The binder covered a patch of F0F1 ATP synthase subunit E from Sphingomonadales formed by two helical stretches and their adjoining loops. Small and hydrophobic residues lay there among glutamates and other polar side chains.

The target sequence was: MSGKEQKIGEIIVEHSAKEGPLLPILHDVQAEFGCVDAEAEMLIAAGLNLSRADIHGVVSFYHDFHQQADPRPEVQICRAEACKARGVEALIPAAEAAAGDRVKLSTVYCLGLCSVGPAARLGNDMHARLTAEGLTKVIENAR

The starting design was a 74-residue helical minibinder: HNFNVKELKEEEYKEFIEYAYETMKSGDYKESYRLMSELMSDPELRRSVYKKAMGSGNKKLALNYIMIAYHFNQ

Predicted complex (target, then binder):
Amino acid sequence: MSGKEQKIGEIIVEHSAKEGPLLPILHDVQAEFGCVDAEAEMLIAAGLNLSRADIHGVVSFYHDFHQQADPRPEVQICRAEACKARGVEALIPAAEAAAGDRVKLSTVYCLGLCSVGPAARLGNDMHARLTAEGLTKVIENAR
Amino acid sequence: HNFNVKELKEEEYKEFIEYAYETMKSGDYKESYRLMSELMSDPELRRSVYKKAMGSGNKKLALNYIMIAYHFNQ
């Protein structure tokens, strides 16, 4: 039994008696391993007496969950309507060029910064009022 | 071990789960398959074993059940 299998099993057991245990389990698995992959889905299905398809449907529906580990640093860019109105879409080509294959760019829809958009997040760092230069610098500083 | 898997008594659930886990871990695939195929062919029995494993407060028993159920479905 691998260390990953054991840890996921422990996470399942910790939540299994709770009402609505699936989302807490998925969140903890992703926090621990960076993703919810097929192995995790099968273990959770066994522990909750659900099908893997039931688990996969939830994992694939919510933007918060990733199905593959990705070691690249991640920059999340807010593309909600308020940020689009402030011009975030015009920043995307430069952001993609700055990221290349090194930095993962992700879309989010609520950082709580819509009044001061365009906004982005790198780890726990929030960046607001972004220009193309500002966003490029955030991406270049991602490690 | 001589379990009547279709009519497990309350006191037998822990021993059954532990034995099934040990046959799986030791690579006794014929015995592991025999035990698990009987369990998986009866939805009410499967639900009863699941409830005992996951609802007992015994974390090791719950982990052992999760592992045998996971490996049977691979």
């Amino acid at each position: 039994m691998s260390g990953k299998e054991q840890k996921i099993g422990e996470i399942i057991v910790e939540h299994s008696a709770k009402e609505g245990p699936l989302l807490p389990i998925l969140h903890d698995v992703q926090a621990e391993f960076g993703c919810v992959d097929a192995e995790a889905e099968m273990l959770i299905a066994a522990g909750l007496n659900l099908s893997r398809a039931d688990i996969h449907g939830v994992v694939s529906f919510y933007h918060d969950f990733h199905q593959q580990a990705d070691p690249r640093p991640e920059v999340q860019i807010c593309r909600a309507e308020a940020c689009k109105a402030r011009g975030v879409e015009a920043l995307i080509p430069a952001a993609e060029a700055a990221a290349g294959d090194r930095v993962k760019l992700s879309t989010v829809y609520c950082l709580g910064l819509c009044s001061v958009g365009p906004a982005a997040r790198l780890g726990n760092d929030m960046h607001a009022r972004l220009t193309a230069e500002g966003l490029t610098k955030v991406i270049e500083n991602a490690r | 071990h001589n379990f009547n898997v279709k009519e497990l008594k309350e006191e037998e659930y822990k021993e059954f789960i532990e034995y099934a886990y040990e046959t799986m871990k030791s690579g006794d695939y014929k015995e592991s398959y025999r035990l698990m195929s009987e369990l998986m062919s009866d939805p009410e029995l499967r639900r009863s074993v699941y409830k005992k494993a996951m609802g007992s407060g015994n974390k090791k028993l719950a982990l052992n059940y999760i592992m045998i159920a996971y490996h049977f479905n691979q």

All structures and changes in binding described here came from computation, not experiment. Initially, binder helix 4 laid K59, A62, L63, I66, M67 and Y70 across the patch, while helix 3 contributed Y50.

The first variant changed Y to Q at position 50 and N to R at position 73. Y50 had packed against target G47, L48 and N49 and hydrogen-bonded to the G47 backbone; N73, in helix 4, had grazed target M42. The predicted effect was strongly positive. Q50 kept the bond, while R73 lay along target M42, A45 and A46 and bonded to the backbone of A45 and L50. Binder R46 also gained a bond to target N49. Arginine's reach plausibly helped, although neither mutation was tested alone. Both were carried forward.

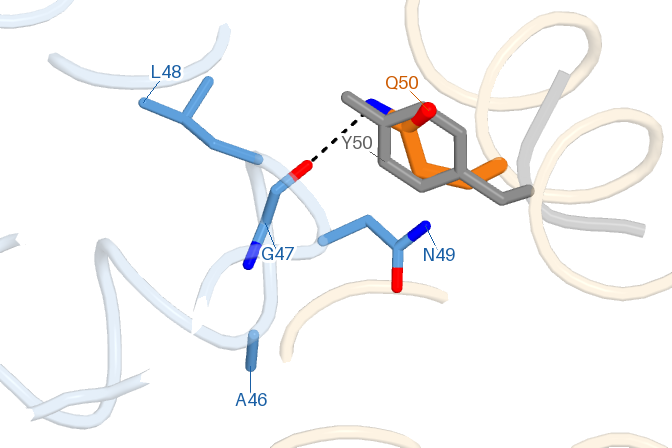
Y to Q at position 50, with the old side chain gray, the new one orange and target A46, G47, L48 and N49 blue. These views use one predicted model apiece and draw its polar contacts as dashes; some don't hold up in repeat predictions, and the text doesn't count them.

The next variant changed A to E at position 62, L to S at 63 and I to M at 66, residues that together had covered target G9, E10, I12 and V13. It ranked far lower than the best design so far and could not be placed reliably on the target. Adding polar groups to a hydrophobic face may have contributed.

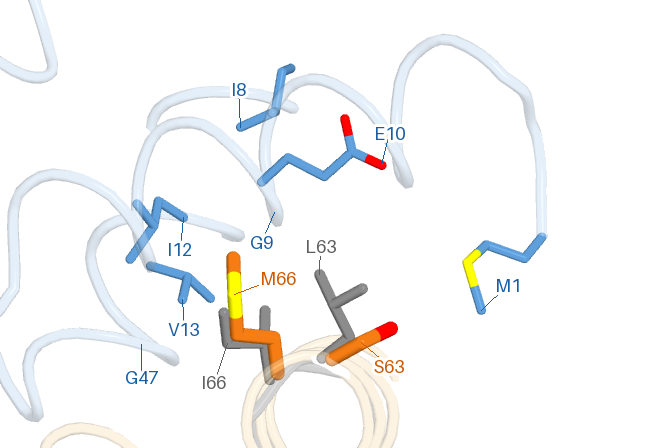
I to M at position 66 and L to S at 63, overlaid on the earlier pose near target G9, E10, I12 and V13.

L to E at position 63 replaced a leucine resting on target G9 and E10. This gave a poorer predicted binder. The new carboxylate sat near target E10, suggesting that packing had been traded for charge repulsion.

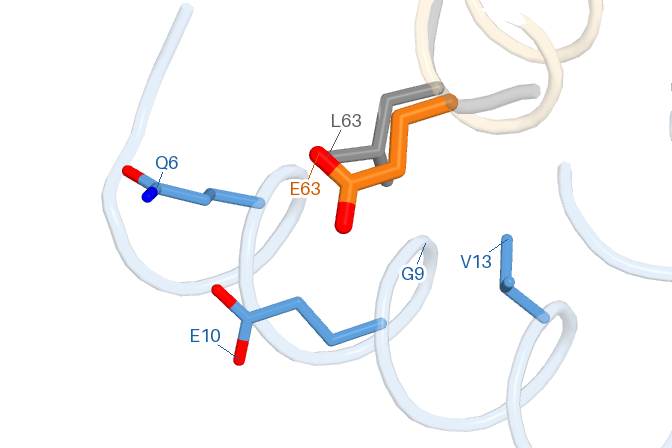
L to E at position 63, beside target Q6, G9, E10 and V13.

I to L at position 66 altered the side chain contacting target G9 and I12. The predicted effect was large and negative. Leucine kept both partners and added target A46, but binder R46 lost its bond to target N49, and binder M67 and A69 lost packing. Isoleucine's shape may have seated the wider interface better.

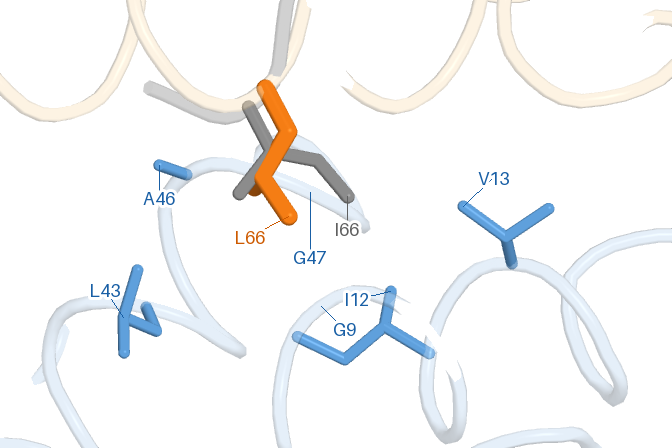
I to L at position 66, among target G9, I12, V13 and A46.

Another variant combined K to R at position 25, L to S at 63 and R to M at 73. K25, in helix 1, had brushed target M1, L63 had covered target G9 and E10, and R73 had bonded to the target backbone. It ranked lower. R25 made no stable contact, S63 only grazed target M1, and M73 preserved arginine's packing without its hydrogen bonds. The losses at either 63 or 73 could explain the decline.

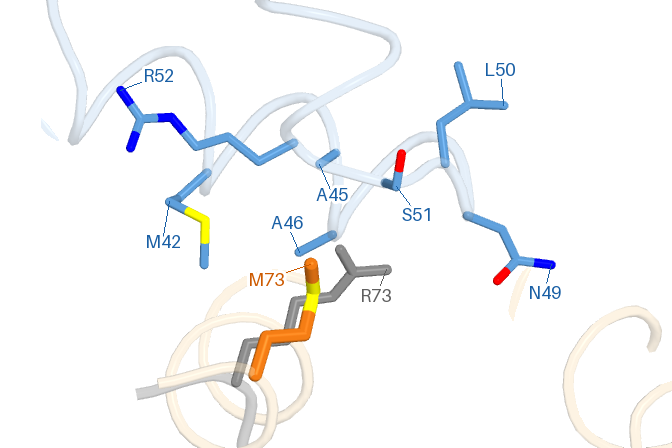
R to M at position 73, facing target M42, A45, A46 and L50.

I to A at position 66 was paired with Q to M at 74. I66 had rested against target G9 and I12, whereas the terminal Q74 had scarcely reached target M42. The result was a much poorer predicted binder with no dependable placement, perhaps because alanine left a gap in the interface.

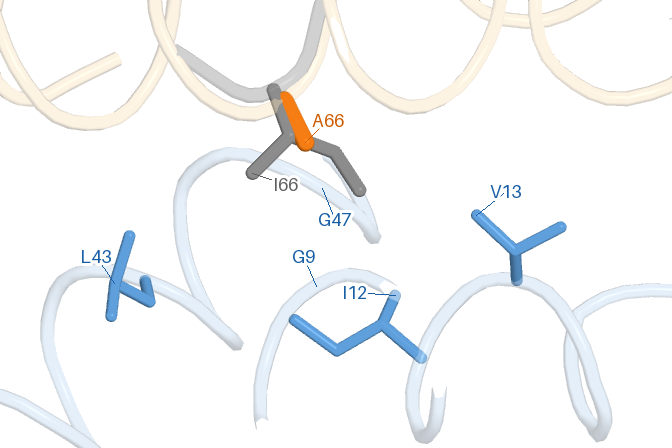
I to A at position 66, overlaid on the earlier pose near target G9, I12 and V13.

L to V at position 63 shortened the side chain over target G9 and E10. Its predicted effect was negative. Valine retained those contacts and added target M1, but helix 3 lost packing against target N49 and S16. Hydrophobicity alone was apparently insufficient without leucine's length and shape.

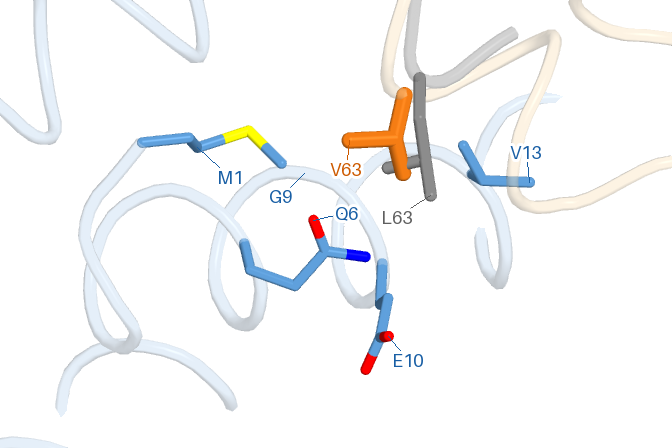
L to V at position 63, beside target M1, G9 and E10.

A to F at position 62 and A to Y at 69 enlarged two helix 4 residues that had touched target V13 and A46, respectively. The variant ranked far lower, and its binding geometry was uncertain. One or both rings probably lacked room.

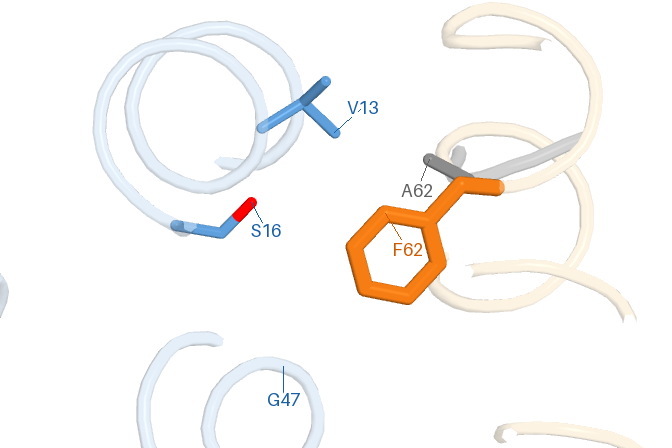
A to F at position 62, near target V13, S16 and G47.

I to L at position 66 then returned alongside R to K at 73, altering the contact with target G9 and I12 and the donor to the target backbone at A45 and L50. The predicted effect was strongly negative, and no reliable complex emerged. Since the leucine had been costly alone, lysine's share remained unknown.

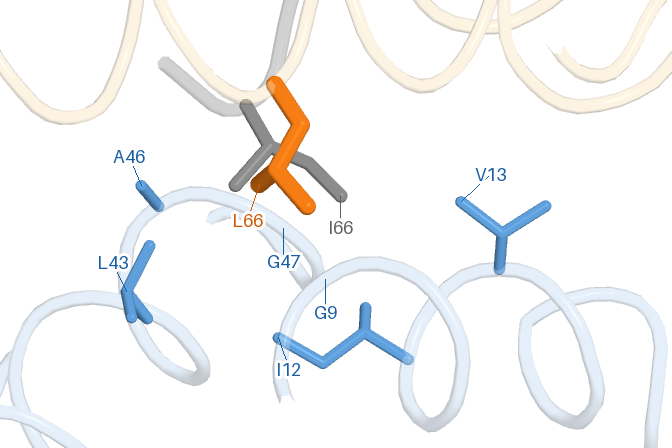
I to L at position 66, with target G9, I12, L43 and G47.

In helix 3, R to I at position 46 replaced a residue that packed against and hydrogen-bonded to target N49. This made a much poorer predicted binder. Isoleucine hardly reached N49, and was presumably too short and nonpolar to partner its amide.

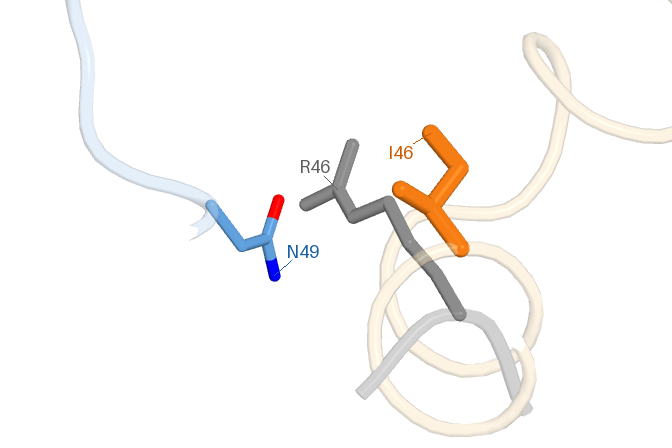
R to I at position 46, opposite target N49.

The following variant changed M to I at position 54, M to Q at 67 and R to V at 73. M54, in helix 3, had contacted target V13 and S16, M67 had contacted target M1 and E5, and R73 had held the target backbone. It ranked lower. Q67 gained a hydrogen bond to target E5, but I54 and V73 made only glancing contacts, losses that likely outweighed it.

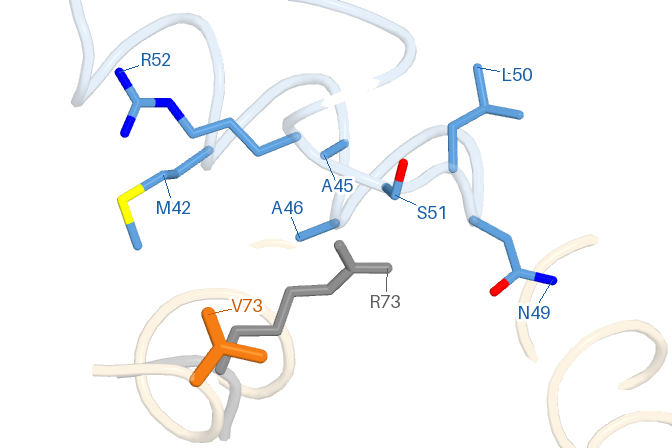
R to V at position 73, facing target M42, A45, A46 and L50.

M to Y at position 54 put an aromatic ring where methionine had met target V13 and S16. The predicted effect was positive, and the mutation was kept. Tyrosine preserved that packing and bonded to the backbone of target G47, while binder R46 and Q50 lost their bonds and R73 gained one to target N49. A side chain able both to pack and to donate a hydrogen bond seemed to suit this site.

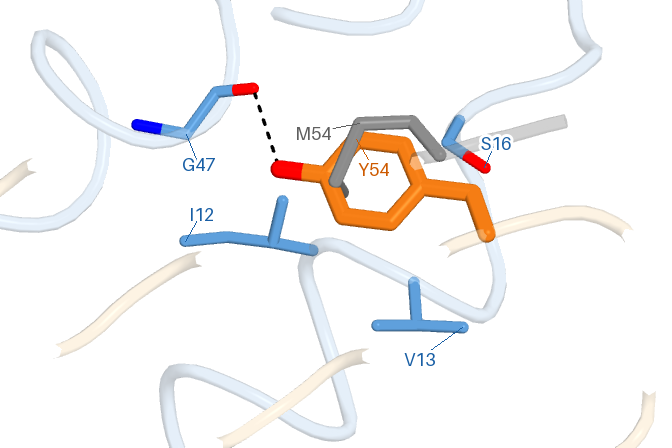
M to Y at position 54, among target I12, V13, S16 and G47.

Next came R to H at position 46, K to E at 60 and M to F at 67. R46 had leaned on target N49, K60 in helix 4 had no steady partner, and M67 had touched target M1 and E5. The variant was a better predicted binder and became the best design so far. H46 hydrogen-bonded to target N49, F67 extended its packing to target L43, and Q50 regained its bond to target G47. E60 remained unengaged, making histidine and phenylalanine the likelier contributors, though neither was isolated.

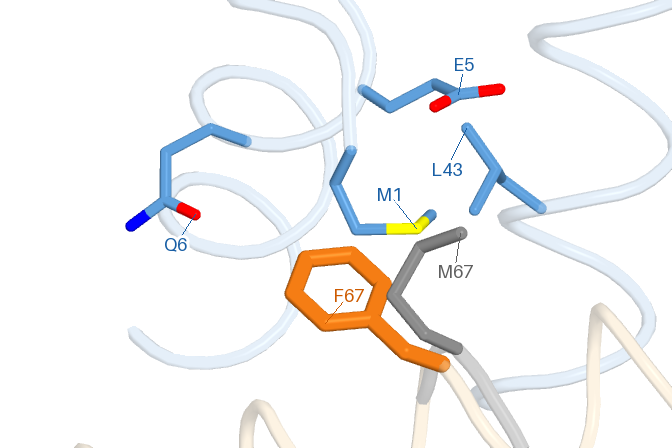
M to F at position 67, near target M1, E5, Q6 and L43.

Y to F at position 54 and R to N at 73 changed residues bonded to the target backbone, the former at G47 and the latter at A45 and L50. The pair ranked far lower. F54 packed against target S16 and G47 but had no hydroxyl to donate, and N73 merely brushed target M42 and A46. The missing backbone bonds were the probable cause.

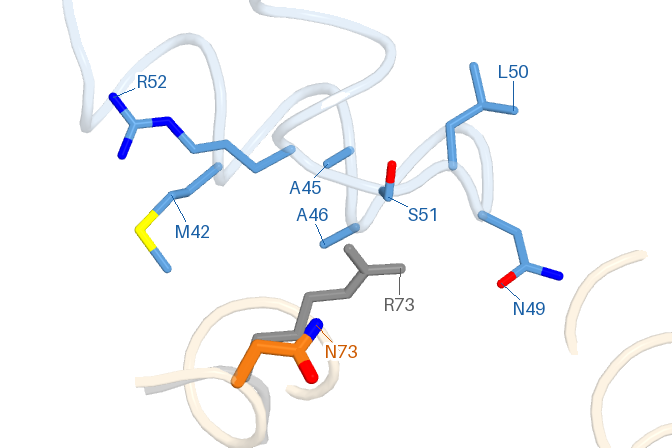
R to N at position 73, facing target M42, A45, A46 and L50.

A further variant changed D to N at position 42, K to F at 52 and A to I at 69. Neither D42, in a loop, nor K52, in helix 3, had engaged the target steadily; A69 had touched target A46. Predicted binding was essentially unchanged, and the mutations were not retained. N42 and F52 found no partners, while I69 kept the A46 contact, suggesting room for a larger aliphatic group but little benefit.

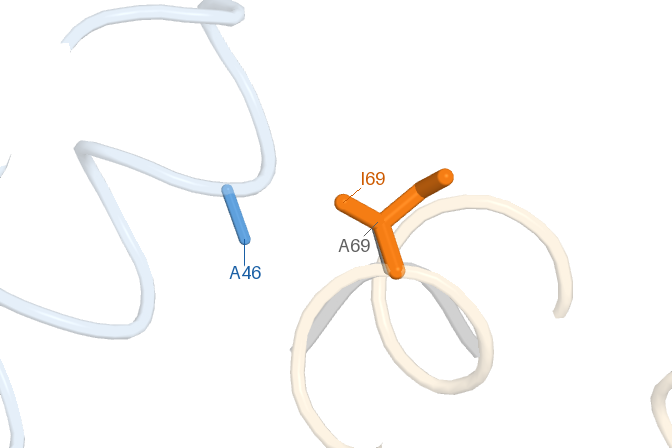
A to I at position 69, against target A46.

E to V at position 10 and R to K at 47 affected residues in binder helices 1 and 3 that lacked stable target contacts. The predicted effect was neutral, probably because the replacements also lacked them. Neither was kept.

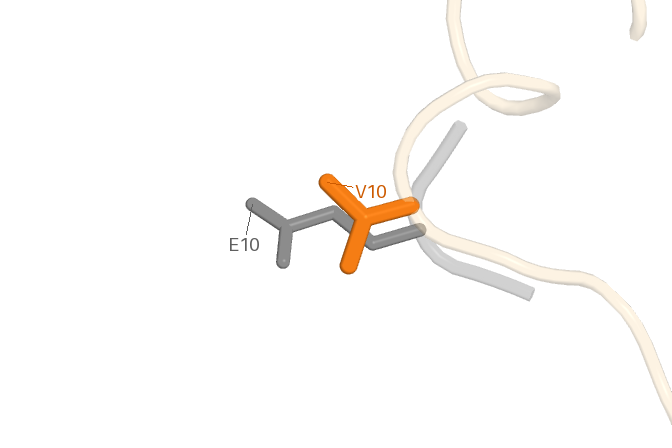
E to V at binder position 10, with no target residue close enough to draw.

S to Y at position 32, in helix 2, was combined with R to K at 47 and A to V at 53, in helix 3. None had a consistent partner on the target. The variant ranked about level and was set aside. The new side chains stayed unengaged, and extra packing by binder Y54 and K59 brought no evident advantage.

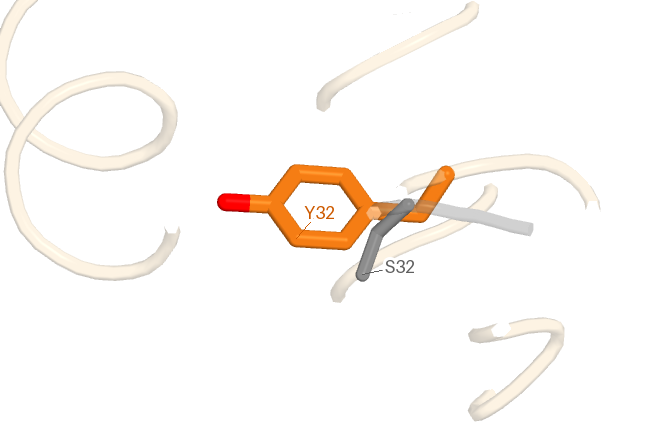
S to Y at position 32, with no target residue within drawing range.

Q to V at position 50, Y to M at 70 and R to W at 73 were introduced together. Q50 and R73 had bonded to the target backbone, and Y70 had covered target M42 and L43. The predicted effect was strongly negative, leaving no trustworthy model of the complex. Lost hydrogen bonds and altered packing were both plausible causes.

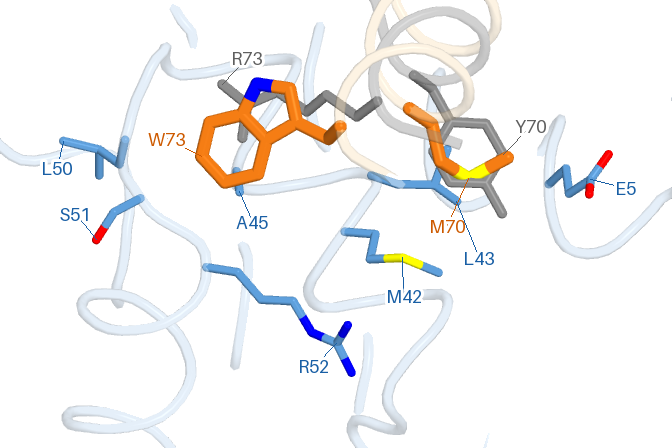
R to W at position 73 and Y to M at 70, near target M42, L43, A45 and L50.

H to F at position 46 exchanged the ring that packed against and bonded to target N49. The variant ranked far lower. Phenylalanine kept the packing but could not form the bond, and binder R73 lost packing against target A45. As with isoleucine, a nonpolar residue appeared to suit the amide poorly.

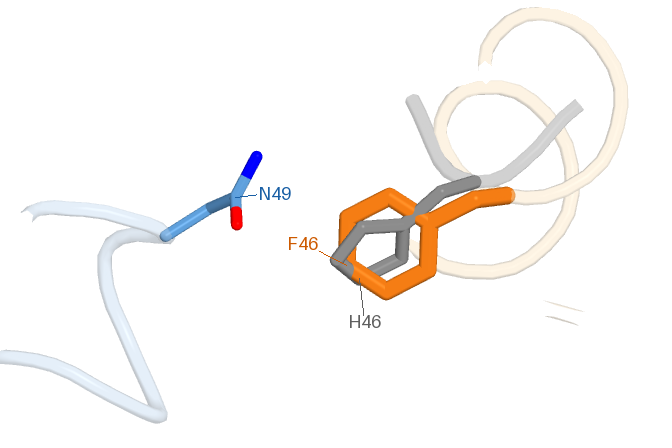
H to F at position 46, opposite target N49.

The best design overall carried H46, Q50, Y54, E60, F67 and R73. It was a far better predicted binder than the starting design, with a confidently modelled interface.

Its sequence was: HNFNVKELKEEEYKEFIEYAYETMKSGDYKESYRLMSELMSDPELHRSVQKKAYGSGNKELALNYIFIAYHFRQ

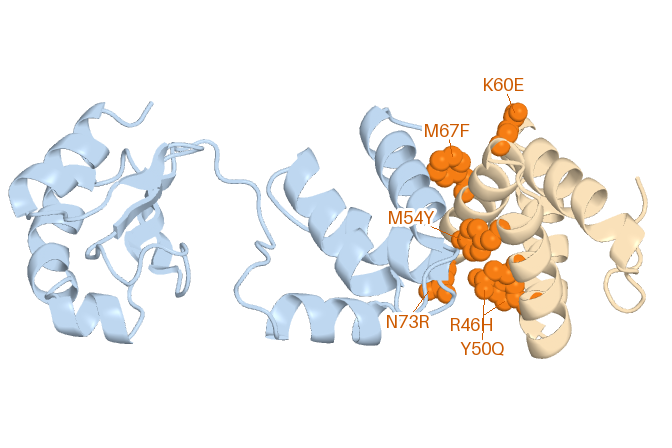
The final complex, with the target pale blue, the binder pale orange and side chains that differ from the start as orange spheres.

The predictions favored a closely fitted, largely hydrophobic face on binder helix 4: a small A62 against target V13, L63 and I66 over target G9 and its neighbors, and aromatic F67 and Y70 around target L43. Alongside it, they favored polar side chains able to reach hydrogen-bonding partners: H46 for target N49, Q50 and Y54 for the backbone of target G47, and the long R73 for the backbone of target A45 and L50. Evidence for positions 50, 62, 67, 70 and 73 came only from combined mutations. The predictions disfavored negative charge at position 63 beside target E10, even conservative reshaping of L63 or I66, and nonpolar residues at position 46, while variants confined to sites outside the interface offered no gain.